The site on this DUF3848 domain-containing protein from Roseburia posed a mixed chemical problem. Its helices offered aromatic and aliphatic side chains, which favor burial, while glutamates and aspartates in and around them favor water or a polar partner. A nanobody had to accommodate both.

Target sequence: MTLNEKVHYEYERFYLDMMRTSKENIFAHSDEIEAKKMLKKAILNKIKNMNEDEVESLLVEDNLLESAYHFLKEARWDNEAESFHQIVSQWLAALLKTDEV

Starting nanobody: QVQLQESGGGLVQAGGSLRLSCAASERTLYYYAVGWFRQAPGREREFLAQIIVRRGKTYYAESVKDRTTISRDNAKNTVYLEMNNLNADDTGIYFCAARSAFRPLLNGEFDYWGQGTQVTVSS

Structure prediction before any mutation:
Amino acid sequence: MTLNEKVHYEYERFYLDMMRTSKENIFAHSDEIEAKKMLKKAILNKIKNMNEDEVESLLVEDNLLESAYHFLKEARWDNEAESFHQIVSQWLAALLKTDEV
Amino acid sequence: QVQLQESGGGLVQAGGSLRLSCAASERTLYYYAVGWFRQAPGREREFLAQIIVRRGKTYYAESVKDRTTISRDNAKNTVYLEMNNLNADDTGIYFCAARSAFRPLLNGEFDYWGQGTQVTVSS
Repeated sequence: MTLNEKVHYEYERFYLDMMRTSKENIFAHSDEIEAKKMLKKAILNKIKNMNEDEVESLLVEDNLLESAYHFLKEARWDNEAESFHQIVSQWLAALLKTDEV
Repeated sequence: QVQLQESGGGLVQAGGSLRLSCAASERTLYYYAVGWFRQAPGREREFLAQIIVRRGKTYYAESVKDRTTISRDNAKNTVYLEMNNLNADDTGIYFCAARSAFRPLLNGEFDYWGQGTQVTVSS
């Protein structure tokens, strides 16, 4: 499985699981659906220039899309209006860094 | 958004052991660091241990590191604290807490806290 295939699969799985829920639940998660679509796009763009070590590091991750979404929601430093490209860059830096605090 | 529930507290004999659980609802703990703390009456809250759940990396307070283990079970979305050779000074309320593992820990701040579970050590 390539990184491209992994990220596509993660969004497809999320989307299909979401569409199986009630209309009320889908509406309540409309921001999440759109955010994950944009994160997917930004991640796929970043993959184009990754080296083999970075690719291996990301391939072992359980769910890249959920990890990026967690970063967007819970871990962003004082950034209010940043592009998804910048958000993904910051997330990758945090994810690939060692187990330091 | 992360709701934490501690369990496993109660009365324990001196010299015995405790095993506490911290379970989360709604959100996976996988992207969080989970810490255990305790507070005895009239004392400041004390850090015991922390785990970076995704990587399994652990950190321990020096005072308890020789008898304490923090661990996780990702399938159960649960973090555990085990402590051996208990004595009366270990009596207190034990809390679990969570913070994003992607943020640097500054000043020991955690964003989400459980309500706590009482541990009482008797002789």

All structures and changes in binding came from computation, not experiment. Numbering runs sequentially along each chain, without an antibody scheme. Substituted residues always belong to the nanobody, and the residues they touch to the target. Each round was compared with the current lead, initially the starting design.

Round 1 put glutamate in place of Tyr31 and isoleucine in place of Leu105. Tyr31, in CDR1, had lain against Glu66, Ser67 and His70, hydrogen bonding to the backbones of Asn63 and Ser67 and, through its own backbone, to His70. Leu105, in CDR3, had touched Val101. The pair was predicted to be severely damaging, and no reliable complex emerged. Glutamate probably sacrificed ring packing while bringing negative charge near Glu66.

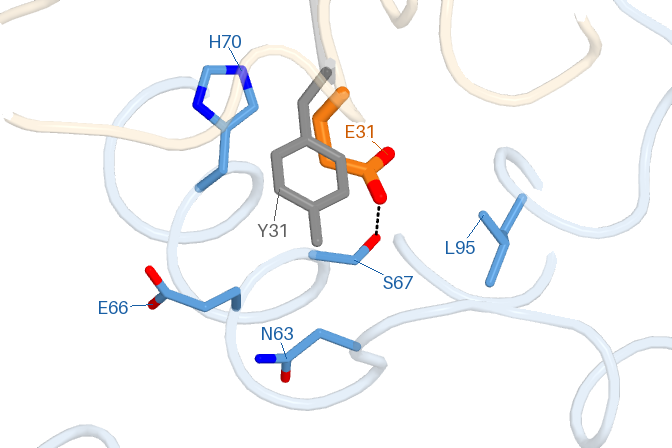
Glutamate in place of Tyr31 near Asn63, Glu66, Ser67 and His70, with the old side chain gray, the new one orange and target residues blue. Each close-up shows one of several predicted models, with close polar atoms joined by dashes; a bond that most other predictions lack is treated as absent in the text.

Round 2 tried lysine in place of Tyr32, which rested on His70, and proline in place of CDR2's Lys57, which grazed Asp99. The variant was expected to be a much weaker binder, with no dependable placement. Lysine lacks a flat face for stacking on histidine, and proline may have strained the loop.

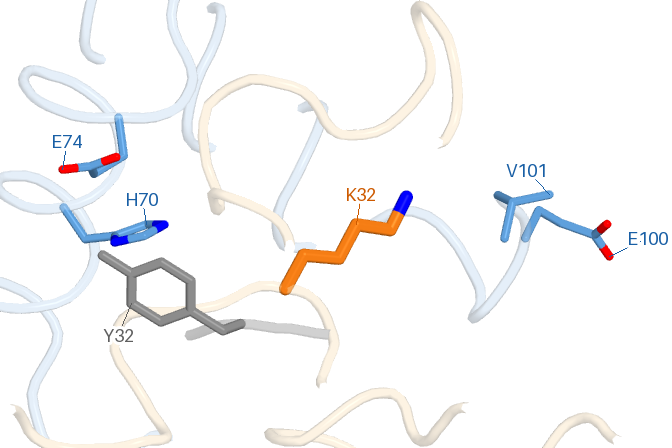
Lysine in place of Tyr32, overlaid on the earlier pose, near His70 and Glu74.

In round 3, CDR3 received proline in place of Ser100 and alanine in place of Arg103. The serine had hydrogen bonded to His70 and touched Glu74; the arginine had only brushed Glu74, Ala75 and Trp77. Predicted affinity fell sharply, and the binding geometry became uncertain. Proline has no hydroxyl, so losing the bond to His70 was a plausible cause.

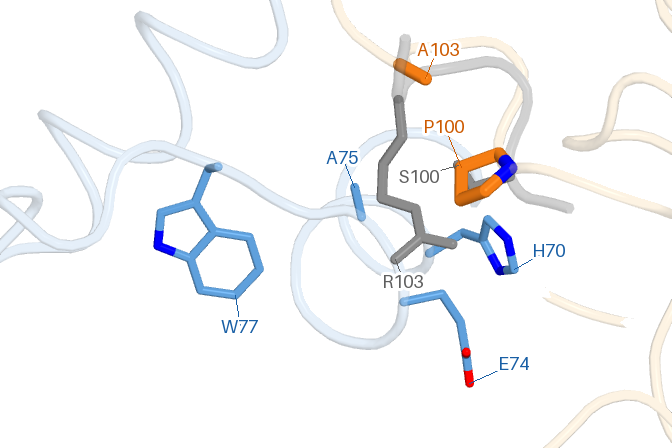
Proline in place of Ser100 and alanine in place of Arg103, beside His70, Glu74, Ala75 and Trp77.

Round 4 placed phenylalanine at the lightly engaged Arg103 and alanine at Pro104, which leaned on Trp77. This design was far inferior by the score and found no convincing pose. Removing a positive charge near Glu74 or reshaping the loop may have mattered, but the contacts did not settle it.

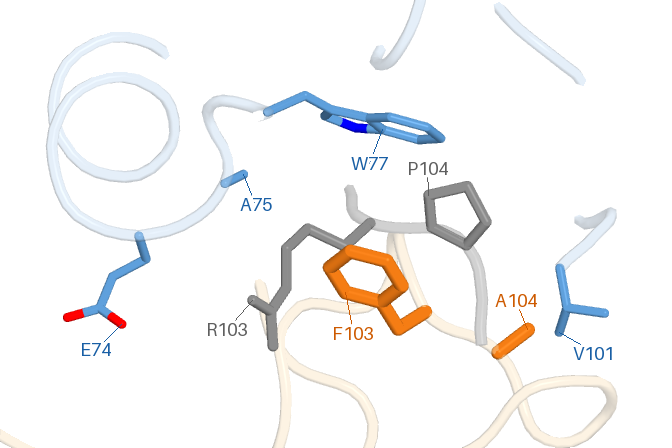
Phenylalanine in place of Arg103 and alanine in place of Pro104, overlaid on the earlier pose, near Glu74, Ala75 and Trp77.

Arginine in place of Tyr32, the neighbor of His70, came with leucine in place of Phe102 in round 5. That CDR3 phenylalanine had nestled among His70, Phe71, Ala94 and Leu95. The substitutions were expected to reduce affinity greatly, and the complex could not be modelled with confidence. Leucine is hydrophobic too, but probably could not fill the space like a ring.

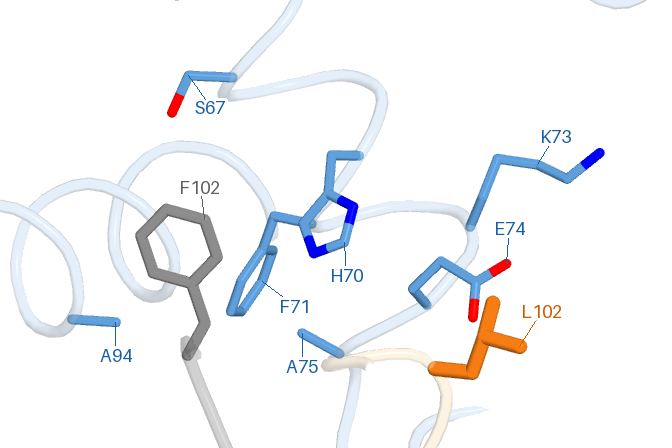
Leucine in place of Phe102, overlaid on the earlier pose, among His70, Phe71 and Ala94.

Round 6 tested glutamine in place of Phe102, in the same hydrophobic hollow, and tyrosine in place of Leu105, beside Val101. The combination was predicted to be highly damaging and left the nanobody without a clear position. Burying a polar amide was probably costly, and tyrosine may have crowded its neighbors.

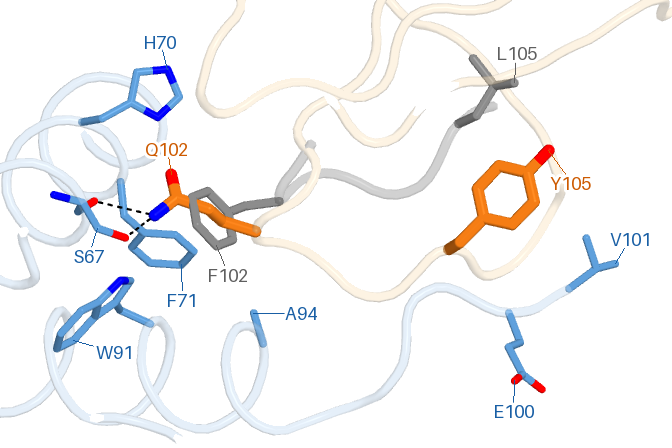
Glutamine in place of Phe102 and tyrosine in place of Leu105, with His70, Phe71, Trp91 and Val101.

For round 7, isoleucine replaced CDR2's Arg54, which lay against Glu61 in a salt bridge, and proline replaced Phe102 in its hollow. A far weaker binder was expected, and no trustworthy pose appeared. Isoleucine cannot pair with a carboxylate and proline has little reach, so two anchors may have gone together.

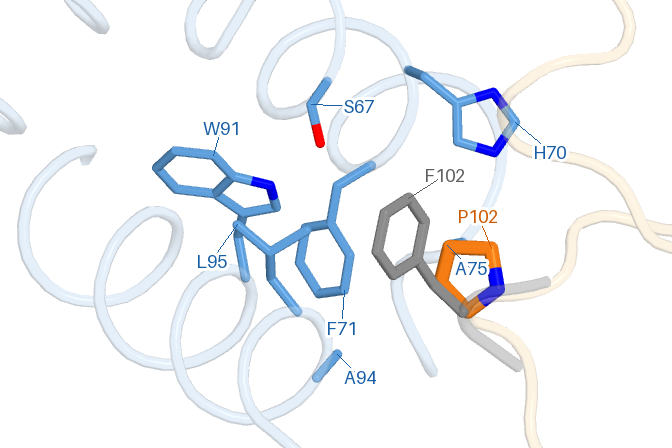
Proline in place of Phe102, overlaid on the earlier pose, near His70, Phe71, Ala94 and Leu95.

Round 8 introduced tyrosine in place of both Lys57, at the fringe near Asp99, and Leu105, against Val101. The result was greatly inferior by the score, with its docking unresolved. Extra bulk or lost charge near the target's acidic tail might have been responsible, though such modest contacts hardly explained so large a drop.

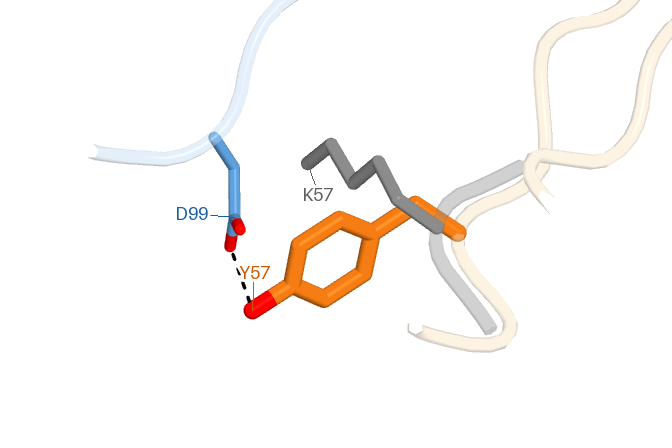
Tyrosine in place of Lys57, beside Asp99.

Round 9 removed two hydroxyls, with leucine in place of Tyr31, on the helix around Ser67, and phenylalanine in place of CDR3's Tyr112, which hydrogen bonded to Glu74. This was predicted to be damaging, though less dramatically than in earlier rounds. The pose was again doubtful, perhaps because neither new side chain could form hydrogen bonds.

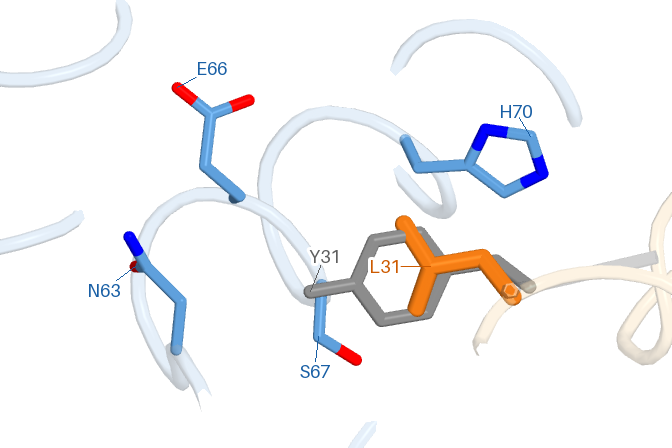
Leucine in place of Tyr31, with Asn63, Glu66, Ser67 and His70.

Round 10 addressed both tyrosines touching His70, with tryptophan in place of Tyr31 and glutamine in place of Tyr32. The pair was expected to reduce affinity steeply and yielded no credible complex. Tryptophan is aromatic but larger and cannot reproduce tyrosine's hydroxyl geometry, while glutamine removed the adjacent ring; either could have spoiled the fit.

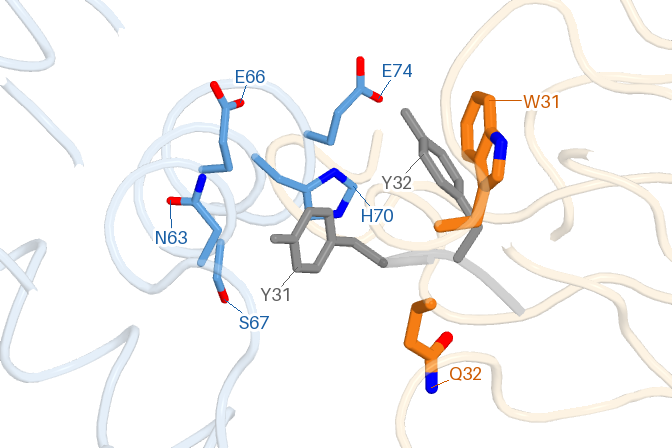
Tryptophan in place of Tyr31 and glutamine in place of Tyr32, overlaid on the earlier pose, near Ser67, His70 and Glu74.

Round 11 put aspartate in place of Tyr59 and methionine in place of Leu106. The CDR2 tyrosine had hydrogen bonded to the Asp99 backbone and touched Val101; the CDR3 leucine had no lasting contact. The pair was predicted to be advantageous and became the current lead. Neither new residue engaged the target steadily, but the nanobody's Ile52 now met Val101. A smaller residue at 59 may have let the target's tail resettle, although the two substitutions were never separated.

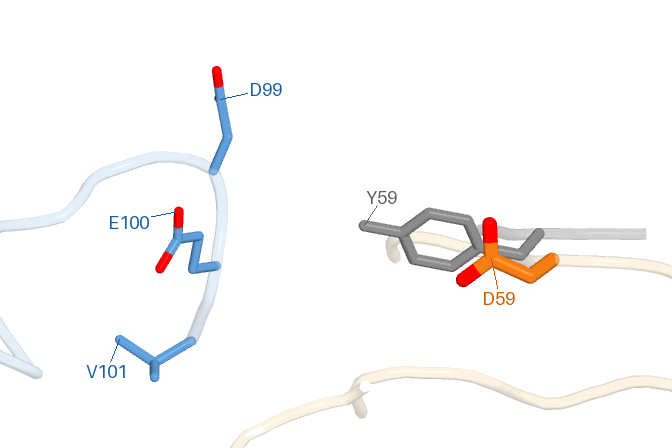
Aspartate in place of Tyr59, near Asp99, Glu100 and Val101.

From that lead, round 12 tried lysine in place of Tyr31, still against Glu66, Ser67 and His70, and valine in place of Phe102, whose contacts now extended to Ala75, Trp91 and Val101. The variant was expected to be a much weaker binder and lacked a reliable pose. Any attraction between lysine and Glu66 apparently could not offset losing both rings.

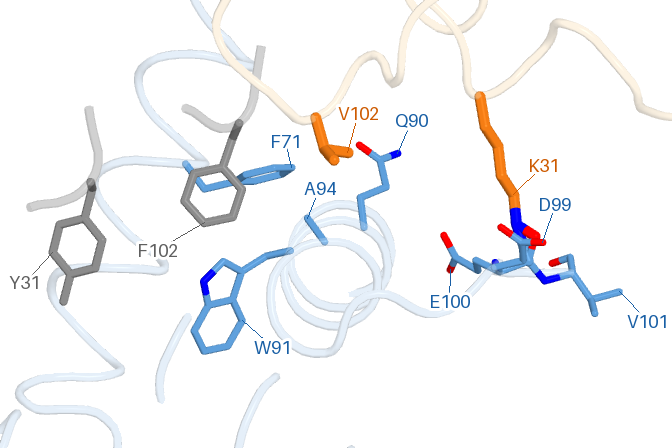
Valine in place of Phe102 and lysine in place of Tyr31, with Phe71, Trp91, Ala94 and Val101.

Round 13 paired glutamine in place of CDR2's Arg55, then resting on Val101, with leucine in place of the enclosed Phe102. Heavy damage to binding was predicted, and placement was uncertain. Leucine had now fared badly alongside two different substitutions, suggesting that the hollow preferred an aromatic ring.

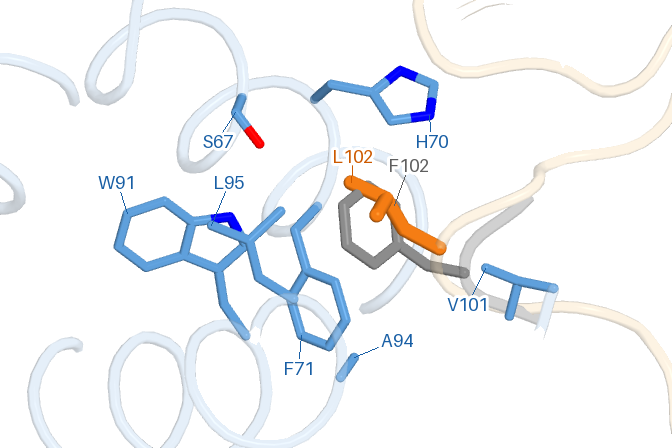
Leucine in place of Phe102, among His70, Phe71, Trp91 and Leu95.

Round 14 charged both aromatic positions, with glutamate in place of Tyr31, next to Glu66, and lysine in place of Phe102, next to Phe71 and Trp91. It proved far inferior by the score, with no well-defined complex. Like-charge repulsion and the cost of burying an amine were both likely contributors.

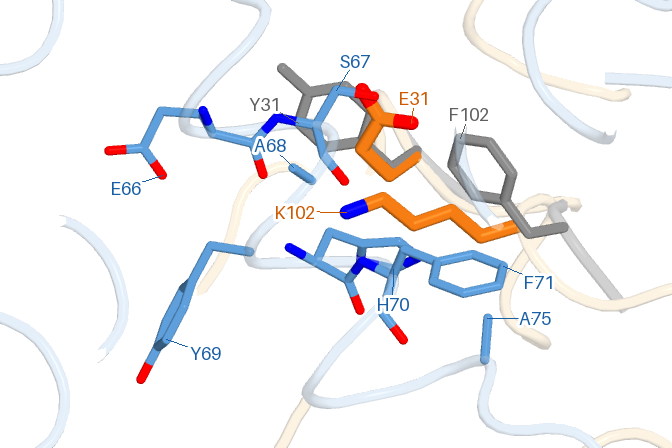
Lysine in place of Phe102 and glutamate in place of Tyr31, overlaid on the earlier pose, near Glu66, His70 and Phe71.

Round 15 brought lysine in place of Arg54, which paired with Glu61 and hydrogen bonded to the Val101 backbone, and valine in place of Pro104, by then without a steady contact. The substitutions were expected to enhance affinity and were carried forward. Lysine kept the salt bridge, and valine made no persistent contact. The nanobody's Ile52 left Val101, but its Tyr30 gained a hydrogen bond to Asp62, and its Arg103 reached Ala75 and the Arg76 backbone. Replacing proline may have freed CDR3 to adjust, though the credit belonged to the pair.

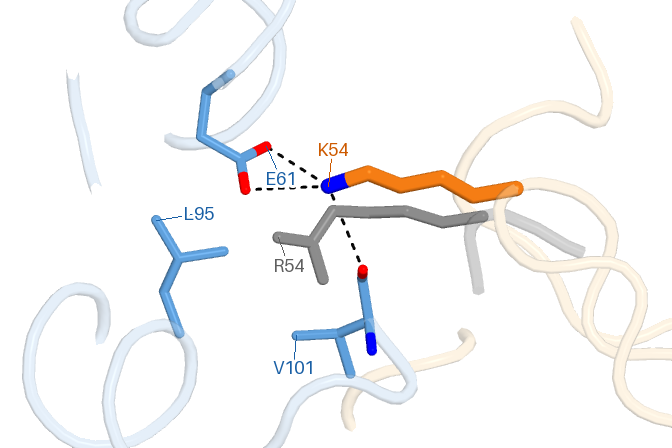
Lysine in place of Arg54, with Glu61, Leu95 and Val101.

Round 16 put aspartate in place of Ser100, bonded to His70 and close to Glu74 and Ala75, and leucine back in place of Met106, which now touched Trp77. A far weaker binder was expected, with no secure pose. Aspartate was probably repelled by Glu74, and methionine's packing may also have been missed.

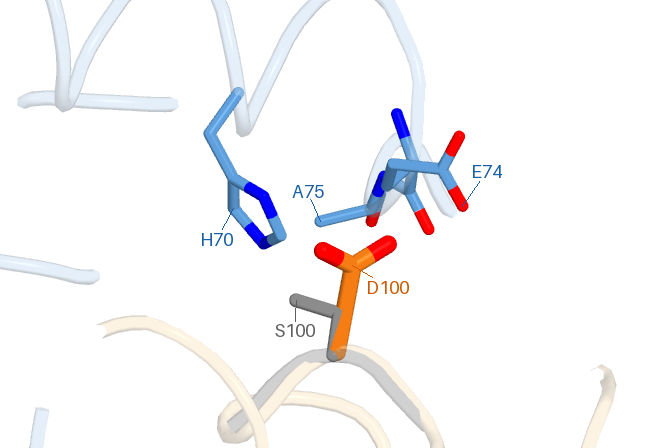
Aspartate in place of Ser100, overlaid on the earlier pose, beside His70, Glu74 and Ala75.

Round 17 tried histidine in place of Arg27, which skimmed Tyr69, and serine in place of Thr28, which had no regular partner. This CDR1 pair was predicted to be advantageous and was kept. Neither new residue held a contact, while the nanobody's distant Leu105 gained one with Thr98. The contacts offered no direct explanation.

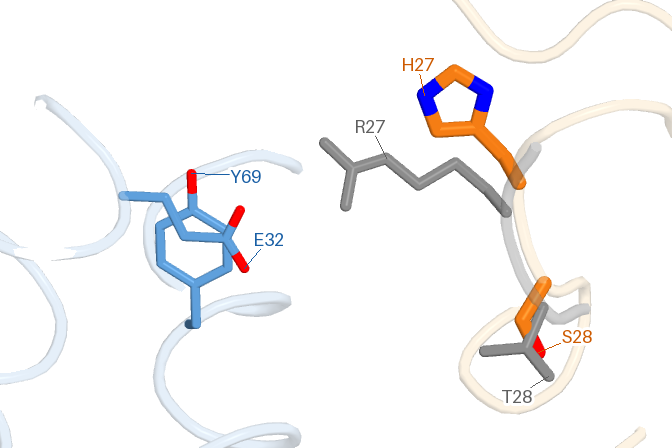
Histidine in place of Arg27 and serine in place of Thr28, near Glu32 and Tyr69.

That design was the best overall, carrying His27, Ser28, Lys54, Asp59, Val104 and Met106. It was far superior to the start by the score, although its modelled interface was only moderately certain.

Final nanobody: QVQLQESGGGLVQAGGSLRLSCAASEHSLYYYAVGWFRQAPGREREFLAQIIVKRGKTDYAESVKDRTTISRDNAKNTVYLEMNNLNADDTGIYFCAARSAFRVLMNGEFDYWGQGTQVTVSS

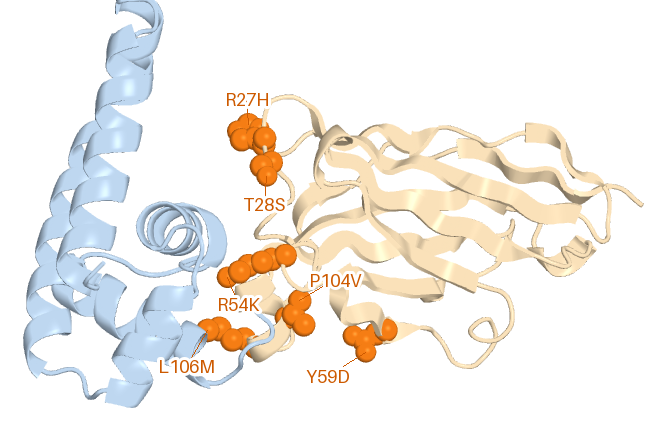
The final complex, with the target pale blue, the nanobody pale orange and side chains differing from the start as orange spheres.

Because substitutions came in pairs, individual preferences remained inferences. The predictions favored phenylalanine at nanobody position 102, filling the target's hollow around Phe71, Trp91 and Leu95, and tyrosines at 31 and 32 against its His70. They favored a small, neutral hydrogen bonder at 100, and tyrosine at 112 for the target's Glu74. Positive side chains at 54 and 55 suited its Glu61, while Arg103 and Leu105 of the nanobody packed against Trp77 and Val101, respectively. Gains came mostly from changes at the margins of this core. The predictions argued against stripping its rings or hydroxyls, burying polar groups at 102, adding bulk at 105, and placing acids at 31 or 100 beside the target's glutamates.